Designing a nanobody against a bacterial AtuA-related protein

The target was a bacterial AtuA-related protein.

Target sequence: MPKVMLKDVCHARSGDKGDTVNLGLLCYDPADYDWVKQHVTAEAVLKHFAPLAKGPARRFELPNLSAFNFLIEHALDGGVTKALMIDGHGKGYSACLLEMMIDCDVAPKGLASRGHPGQPTGEAA

Starting nanobody, numbered sequentially rather than by an antibody scheme: QVQLVETGGGLVQAGGSLRLSCAASGRSFSDKVMAWFRQAPGTEREFVALITWLGLSDYADSVKGRFVISRDNDKNMAYLQMNSLKSEDTAIYYCGASESFDLMLIRRPEGYAYWGQGTQVTVSS

Here is the predicted structure of the unmutated complex.
């Protein structure tokens, strides 16, 4: 079964407000939106950060932008934030999210067409 | 720190076209969400269009099909092509830039940390 690292499919940005982390996740290729929607659920994200974040986690979908937002509550309760938040602006959370490894039946179509991780297609509308 | 300067505003007759430019200087234009907002007298600043660093765009319903947002990362420029202009498009148009860590706010002024001074667009009937 293919194993895909999320950084190869998406760009991410993070921020925090108090104990809540906001993660934006944007597909490099719009063709991968449904693949990401299927595999990168709020539950999968929360599990990826366990036990460091207690949740709950919520996912918001932004189809026009081939993007998602995740709000993870109580993300700082585990005492890990200084180790993960290198610059103090929550950027450690986005780098951590992008390290998520996804076991899937079918690899995302946009990854094969790009050939290189992190390269935007530039043609999405 | 990013500095934004809008140009291209002016007086135009209804049905006409106008192209606004937003020149960015400072750090890292290519990783920002760029947007246009507008403000008519007596109203709040209103979302017009945005474009992500991956080239995906979104529009307010009132301008969809008439306005086209674009960006040129080599020149650190964002543009708003405004076609089929109406008197209700009369406003001060502002260019905004966002770090993109809160995609749920990118259609709201609160999602933008950097703003230009604005350029006046006046559509005469």
């Amino acid at each position: 079964m293919p194993k895909v690292m999320l950084k190869d499919v998406c760009h991410a940005r993070s921020g925090d407000k108090g104990d809540t982390v906001n993660l934006g996740l944007l597909c490099y290729d719009p063709a991968d939106y449904d693949w990401v929607k299927q595999h990168v659920t709020a539950e999968a994200v929360l599990k990826h950060f366990a036990p460091l974040a207690k949740g709950p986690a919520r996912r918001f979908e932004l189809p026009n932008l081939s993007a998602f937002n995740f709000l993870i509550e109580h993300a700082l309760d585990g005492g890990v934030t200084k180790a993960l938040m290198i610059d103090g602006h929550g950027k450690g959370y986005s780098a951590c999210l992008l390290e998520m490894m996804i076991d899937c039946d079918v690899a995302p179509k946009g990854l094969a067409s790009r050939g290189h991780p992190g390269q935007p297609t530039g043609e999405a509308a | 720190q990013v500095q934004l300067v809008e140009t291209g505003g002016g007086l135009v007759q209804a049905g006409g076209s106008l192209r606004l430019s937003c020149a960015a200087s400072g750090r890292s234009f290519s990783d920002k969400v760029m947007a246009w907002f507008r403000q008519a007298p007596g109203t709040e600043r209103e979302f017009v269009a945005l474009i992500t660093w991956l080239g995906l765009s979104d529009y307010a319903d009132s301008v969809k099909g008439r306005f086209v947002i674009s960006r040129d990362n080599d020149k650190n420029m964002a543009y708003l092509q405004m076609n089929s202009l109406k008197s209700e498009d009369t406003a001060i148009y502002y260019c905004g830039a966002s770090e993109s860590f809160d995609l749920m706010l990118i259609r709201r002024p609160e999602g933008y940390a950097y703003w230009g001074q604005g350029t006046q667009v006046t559509v005469s009937s």

All structures and outcomes described here were predicted by computer, and none was tested experimentally.

The first mutant changed binder Asp31 to Ser, Asp58 to Ser and Phe101 to Arg, and it scored far below the starting design. Asp58 had hydrogen-bonded to target Asn64, Phe101 had rested against target Ser14 and Gly15, and Asp31 had only grazed target Arg13. The mutant could not be placed reliably on the target, and no single change could be blamed.

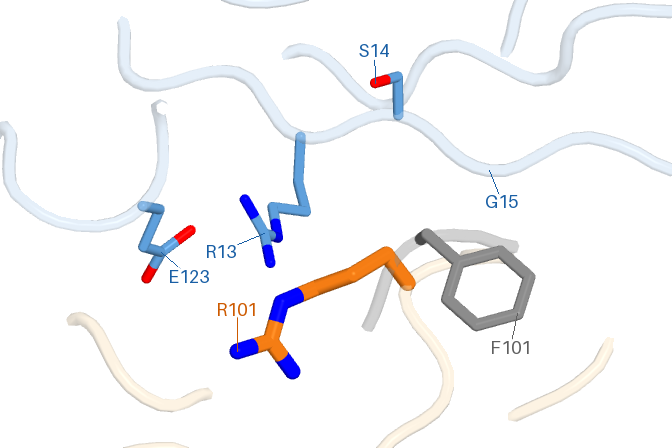
Phe101 to Arg near target Arg13, Ser14 and Gly15, with the old side chain gray, the new one orange and target residues blue. Here and below, any dashes link polar atoms that lie close in one sampled model; only those that persist from model to model count as bonds in the text.

Changing Asp31 to Gln, Leu54 to Trp and Gly55 to Leu made the modelled interaction much weaker. Leu54, in the binder's CDR2 loop, had lain against target Leu26 and Tyr28, while Gly55 had no lasting contact. The added bulk may have crowded this loop, but no dependable binding geometry emerged to show it.

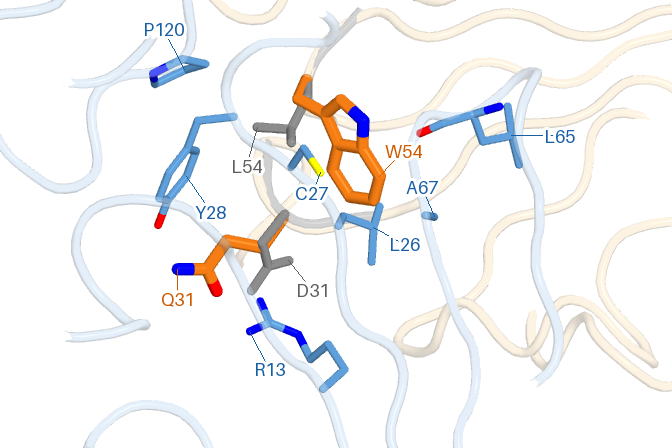
Leu54 to Trp and Asp31 to Gln, overlaid on the earlier design's pose beside target Arg13, Leu26 and Tyr28.

The single change of Trp53 to Phe was predicted to boost binding, and this mutant became the running best. Both rings lay against target His11, Arg13 and Leu26, although Phe gave up the hydrogen bond from Trp to His11. That bond was evidently dispensable, but the local contacts did not explain the gain. Elsewhere in this design, binder Phe101 in CDR3 now sat against target Leu26, Leu65 and Ala67, with a backbone hydrogen bond to target Asn69.

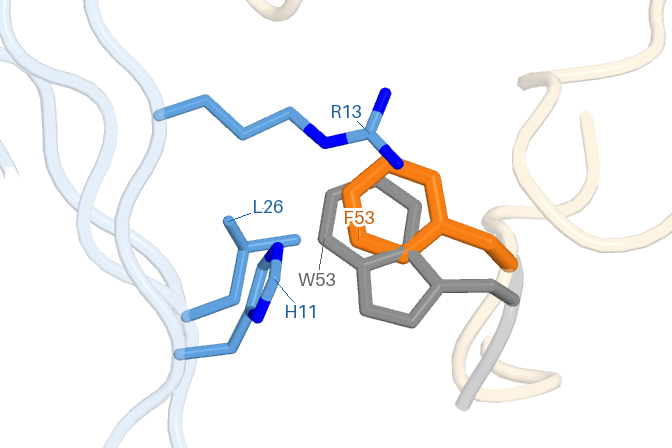
Trp53 to Phe beside target His11, Arg13 and Leu26.

With Phe53 in place, Leu56 to Arg left the modelled interaction essentially unchanged and was not kept. Arg preserved the contacts with target Pro30 and Leu65 and added hydrogen bonds to the backbone of target Cys27 and Tyr28. The cost of drawing a charged group out of water may have offset those bonds.

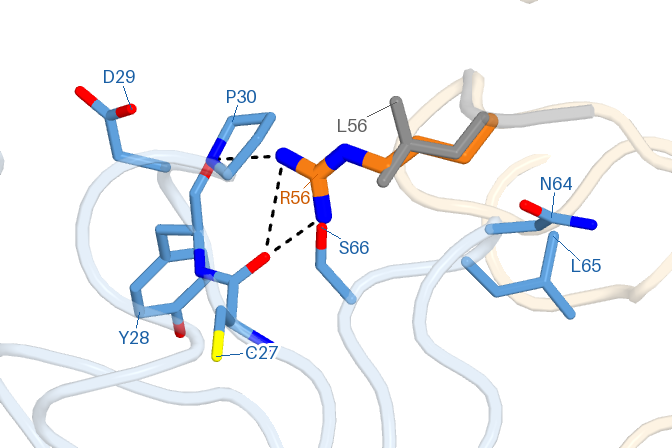
Leu56 to Arg beside target Cys27, Tyr28, Pro30 and Leu65.

At the same position, Leu56 to Trp was inferior to the running best by the score. The large ring met the same target residues as Leu, Pro30 and Leu65, suggesting that it added bulk without finding new partners.

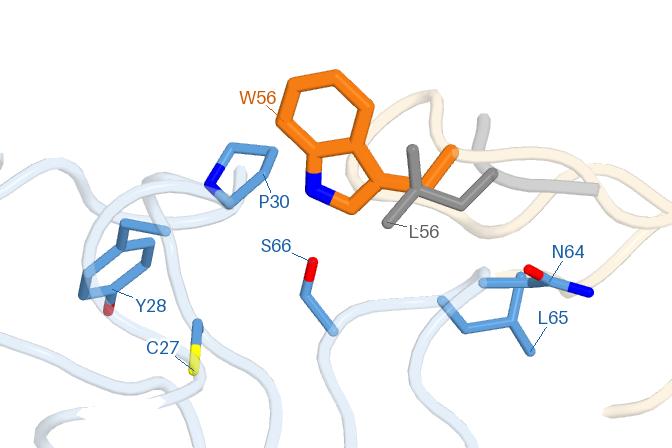
Leu56 to Trp near target Pro30 and Leu65.

A mutant combining Asp31 to Tyr, Asp58 to Ile and Leu103 to Ser was predicted to diminish binding sharply. Leu103 had nestled among target Glu61, Leu62, Phe68 and Asn69. Ser offered little nonpolar surface there, and Ile could not reproduce the hydrogen bond from Asp58 to target Asn64. Either loss might have mattered, but the mutant's placement was too uncertain to tell.

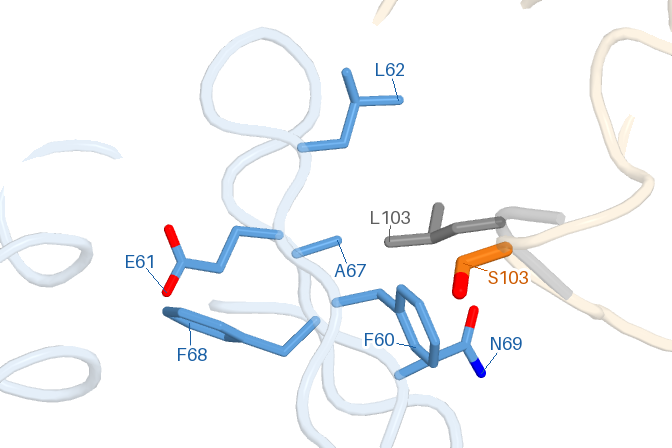
Leu103 to Ser, overlaid on the earlier design's pose beside target Leu62, Phe68 and Asn69.

Ser57 to Gly, Asp58 to Ser and Phe101 to Leu together scored far below the running best. No trustworthy complex was predicted. Ser57 had merely brushed target Asn64 and Leu65, whereas the other changes removed the carboxylate that bonded to Asn64 and the ring that covered target Leu26, Leu65 and Ala67.

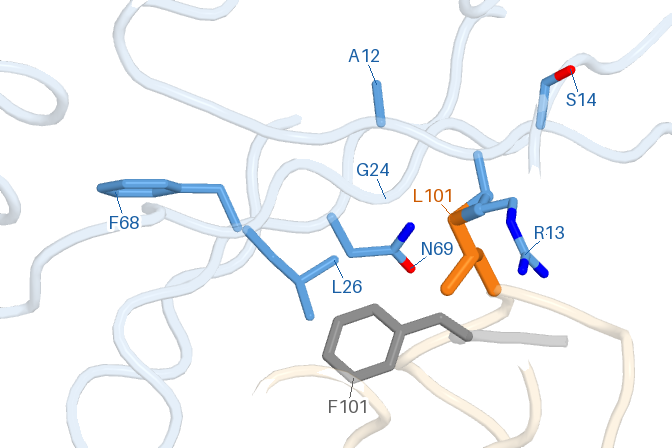
Phe101 to Leu near target Gly24, Leu26 and Asn69.

When Phe53 to Glu was combined with Leu54 to Asn and Leu56 to Ile, the modelled interaction became far weaker. The binder found no well-defined position. Polar groups had replaced the hydrophobic side chains facing target Leu26 and Tyr28, probably a poor match for that surface.

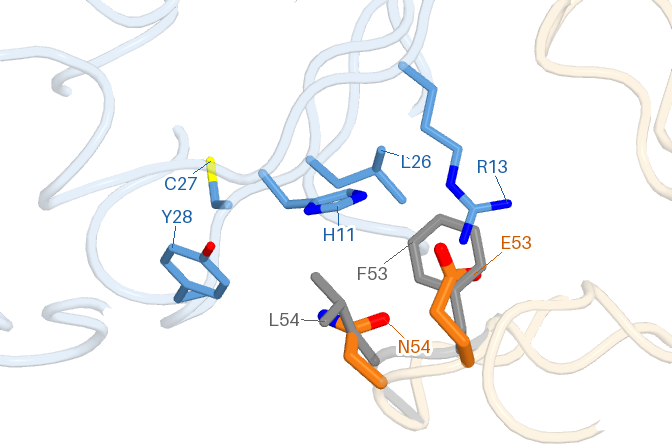
Phe53 to Glu and Leu54 to Asn, overlaid on the earlier design's pose near target His11, Arg13, Leu26 and Tyr28.

The next mutant carried Thr52 to Gly, Ser100 to Tyr and Leu103 to Ala, and it was greatly inferior by the score. Gly lost the contact Thr52 had made with target Leu65, and Tyr only skimmed target Ser14 and Gly15. Ala touched target Phe60, Leu62 and Asn69, though with little side chain to bury. A new salt bridge between binder Asp31 and target Arg13 did not rescue the combination.

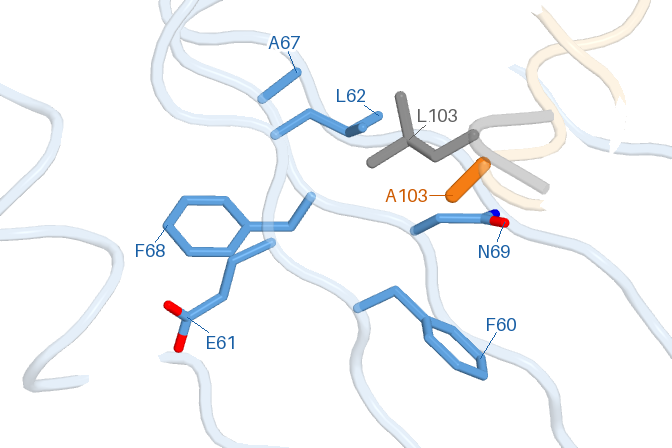
Leu103 to Ala beside target Phe60, Leu62 and Asn69.

On its own, Leu103 to Val made the modelled interaction stronger, and it joined Phe53 in the running best. Val kept the contacts with target Leu62 and Asn69, including the backbone hydrogen bond to the latter, and exchanged target Glu61 and Phe68 for Phe60. Binder Phe101 also reached target Leu62. The compact, branched side chain may have let CDR3 settle more snugly against the target's strands.

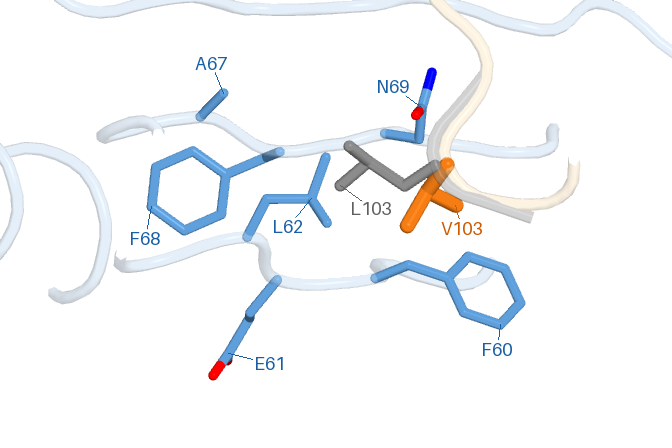
Leu103 to Val among target Phe60, Leu62, Phe68 and Asn69.

Changing Phe53 to Asp put the design far below the new running best by the score. Asp formed a salt bridge with target Arg13 but lost the ring's packing against target His11, Arg13 and Leu26. Broad aromatic contact appeared to be worth more here than a complementary charge.

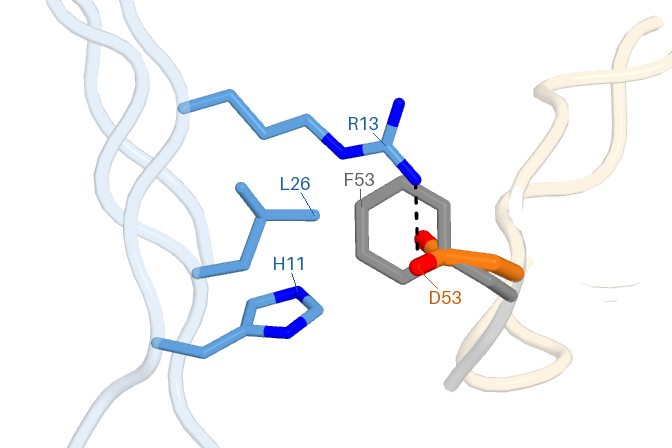
Phe53 to Asp near target His11, Arg13 and Leu26.

Phe53 to Trp, Leu56 to Arg and Glu99 to Asp together were superior by the score, and all were carried forward with Val103. Trp restored the hydrogen bond to target His11. Arg bonded to the backbone of target Cys27 and Tyr28 while lying along Pro30 and Leu65, and Asp, like Glu, made a backbone hydrogen bond to target Arg13. Earlier, Trp53 had scored below Phe and Arg56 had been neutral, so the gain may have come from Asp99 or from the combination, including Val103. No mutant separated these possibilities.

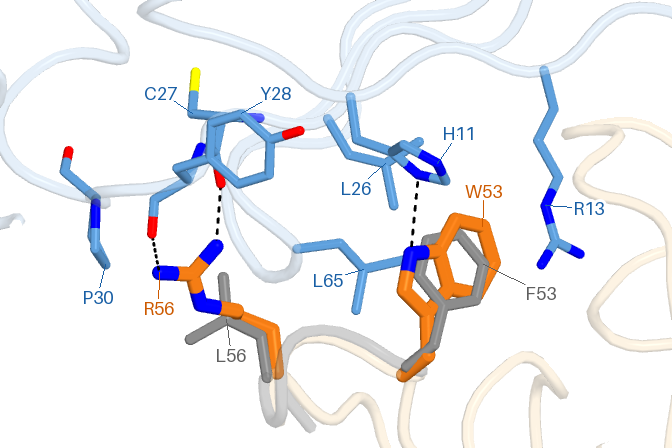
Leu56 to Arg and Phe53 to Trp beside target His11, Arg13, Cys27, Tyr28 and Pro30.

In this running best, Leu54 to Lys was predicted to diminish binding severely, leaving no reliable model of the complex. Leu had covered target Leu26 and Tyr28, and a charged amine was probably ill suited to that hydrophobic patch.

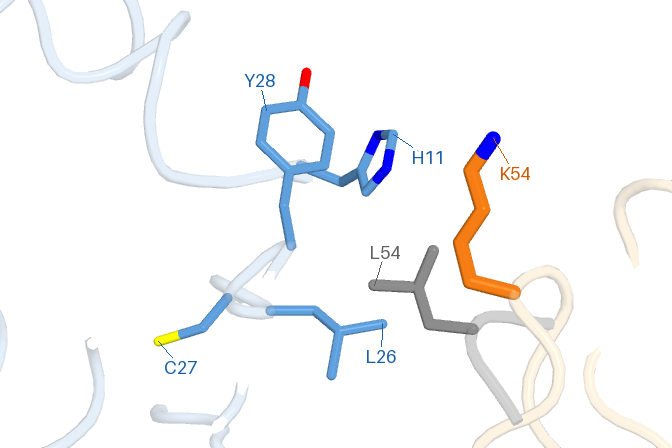
Leu54 to Lys near target Leu26 and Tyr28.

With Arg56 to Leu, Ser57 to Thr and Val103 to Leu, the modelled interaction grew much weaker. Position 56 lost its hydrogen bonds and its contact with target Pro30, while position 57 stayed peripheral. Leu103 reached target Gly24 and Leu26, and binder Phe101 left target Leu26 and Leu62 for Ser14 and Gly15. The larger Leu may have competed with Phe101 for space in this mutant, although its effect was not isolated.

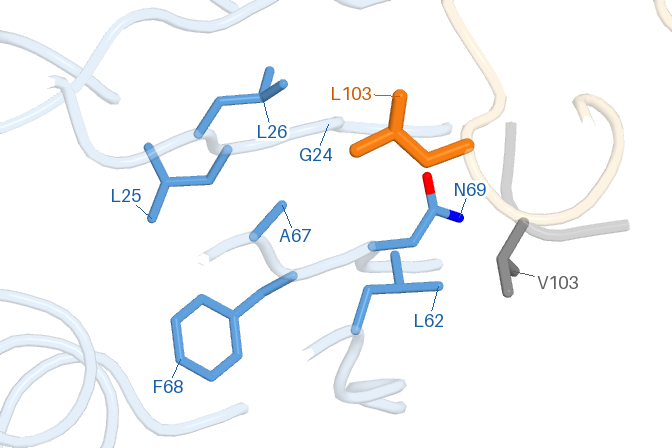
Val103 to Leu beside target Gly24, Leu26, Leu62 and Asn69.

Phe101 to Ile, made alone, scored far below the running best. Ile retained the backbone hydrogen bond to target Asn69 and the contact with target Leu26, but no longer reached target Leu62, Leu65 or Ala67. Hydrophobic character alone seemed insufficient without the breadth of the ring.

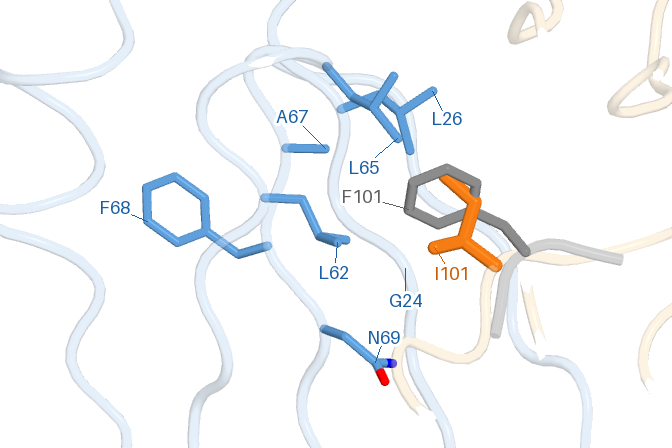
Phe101 to Ile among target Leu26, Leu62, Leu65 and Ala67.

Combining Leu54 to Arg, Arg56 to Gly and Phe101 to Leu gave a mutant that was far inferior by the score. Its position on the target was unresolved. The changes put a charge where Leu54 had met target Leu26 and Tyr28, deleted the hydrogen-bonding side chain at 56 and removed the ring at 101, any of which could have contributed.

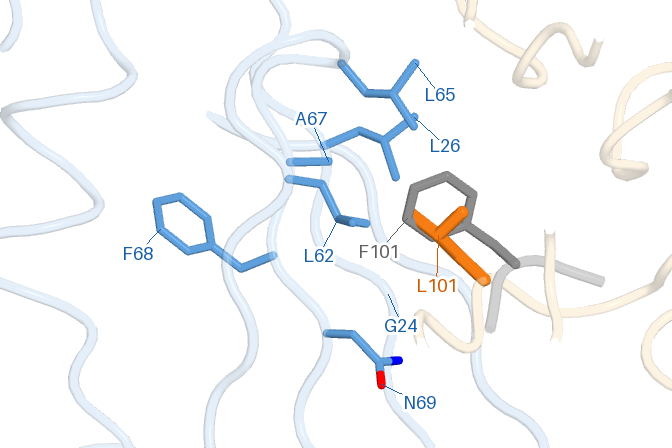
Phe101 to Leu near target Leu26, Leu62, Leu65 and Ala67.

Ser57 to Met, Asp99 to Leu and Phe101 to Leu were together predicted to diminish binding greatly. Leu101 touched target Leu26 and Leu62 but lost Leu65, Ala67 and the backbone hydrogen bond to Asn69. The backbone bonds from binder positions 31 and 99 to target Arg13 also disappeared. Neither a salt bridge from binder Asp31 to that arginine nor a contact between Met57 and target Ala125 made up the difference.

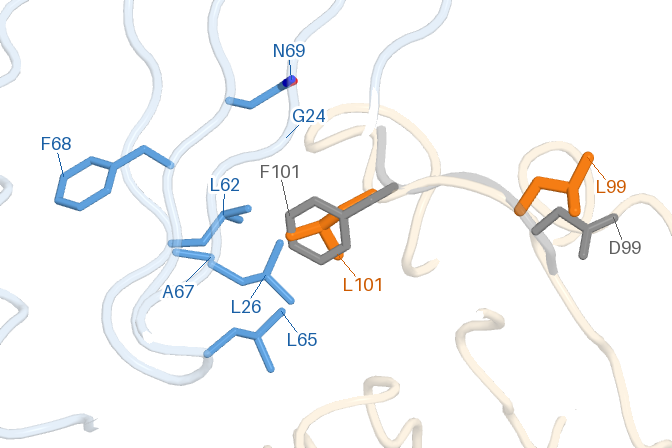
Phe101 to Leu and Asp99 to Leu, shown with target Leu26, Leu62, Leu65 and Asn69.

The best design overall differed from the start by Leu56 to Arg, Glu99 to Asp and Leu103 to Val. It scored far above the starting nanobody, and its interface was predicted with confidence.

Final sequence: QVQLVETGGGLVQAGGSLRLSCAASGRSFSDKVMAWFRQAPGTEREFVALITWLGRSDYADSVKGRFVISRDNDKNMAYLQMNSLKSEDTAIYYCGASDSFDVMLIRRPEGYAYWGQGTQVTVSS

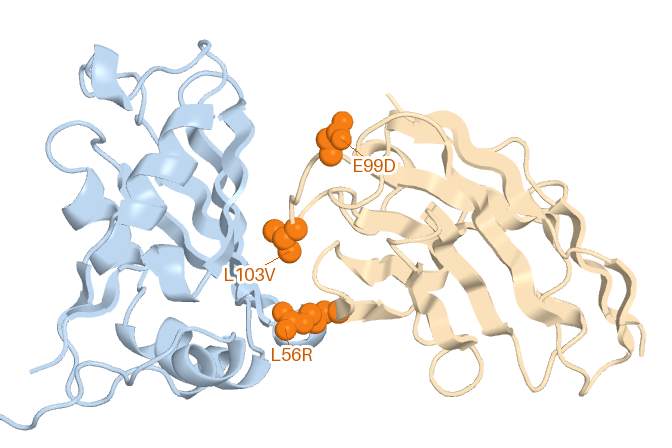
The whole final complex, with the target pale blue, the binder pale orange and the side chains that differ from the start as orange spheres.

Taken together, the predictions favored a binder whose CDR2 and CDR3 covered the hydrophobic surface around target Leu26, Leu62 and Leu65. In CDR2, this meant an aromatic ring at 53 against target His11, Arg13 and Leu26, and Leu at 54 against target Leu26 and Tyr28. Position 56 accepted Leu or Arg, with Arg bonding to the target backbone in the best design. In CDR3, the preference was for the broad ring of Phe at 101 and a compact Val at 103, both held to target Asn69 by backbone hydrogen bonds.

Binder Leu50, Thr52 and Met104 supplied further packing, Asp31 and Asp99 made backbone bonds to target Arg13, and Asp58 bonded to target Asn64, though none of these was changed alone. The predictions disfavored charge in place of hydrophobic contact at 53 or 54, a bulky Trp at 56 and a smaller aliphatic side chain at 101. New salt bridges to target Arg13 did not compensate for lost packing in any mutant that formed them.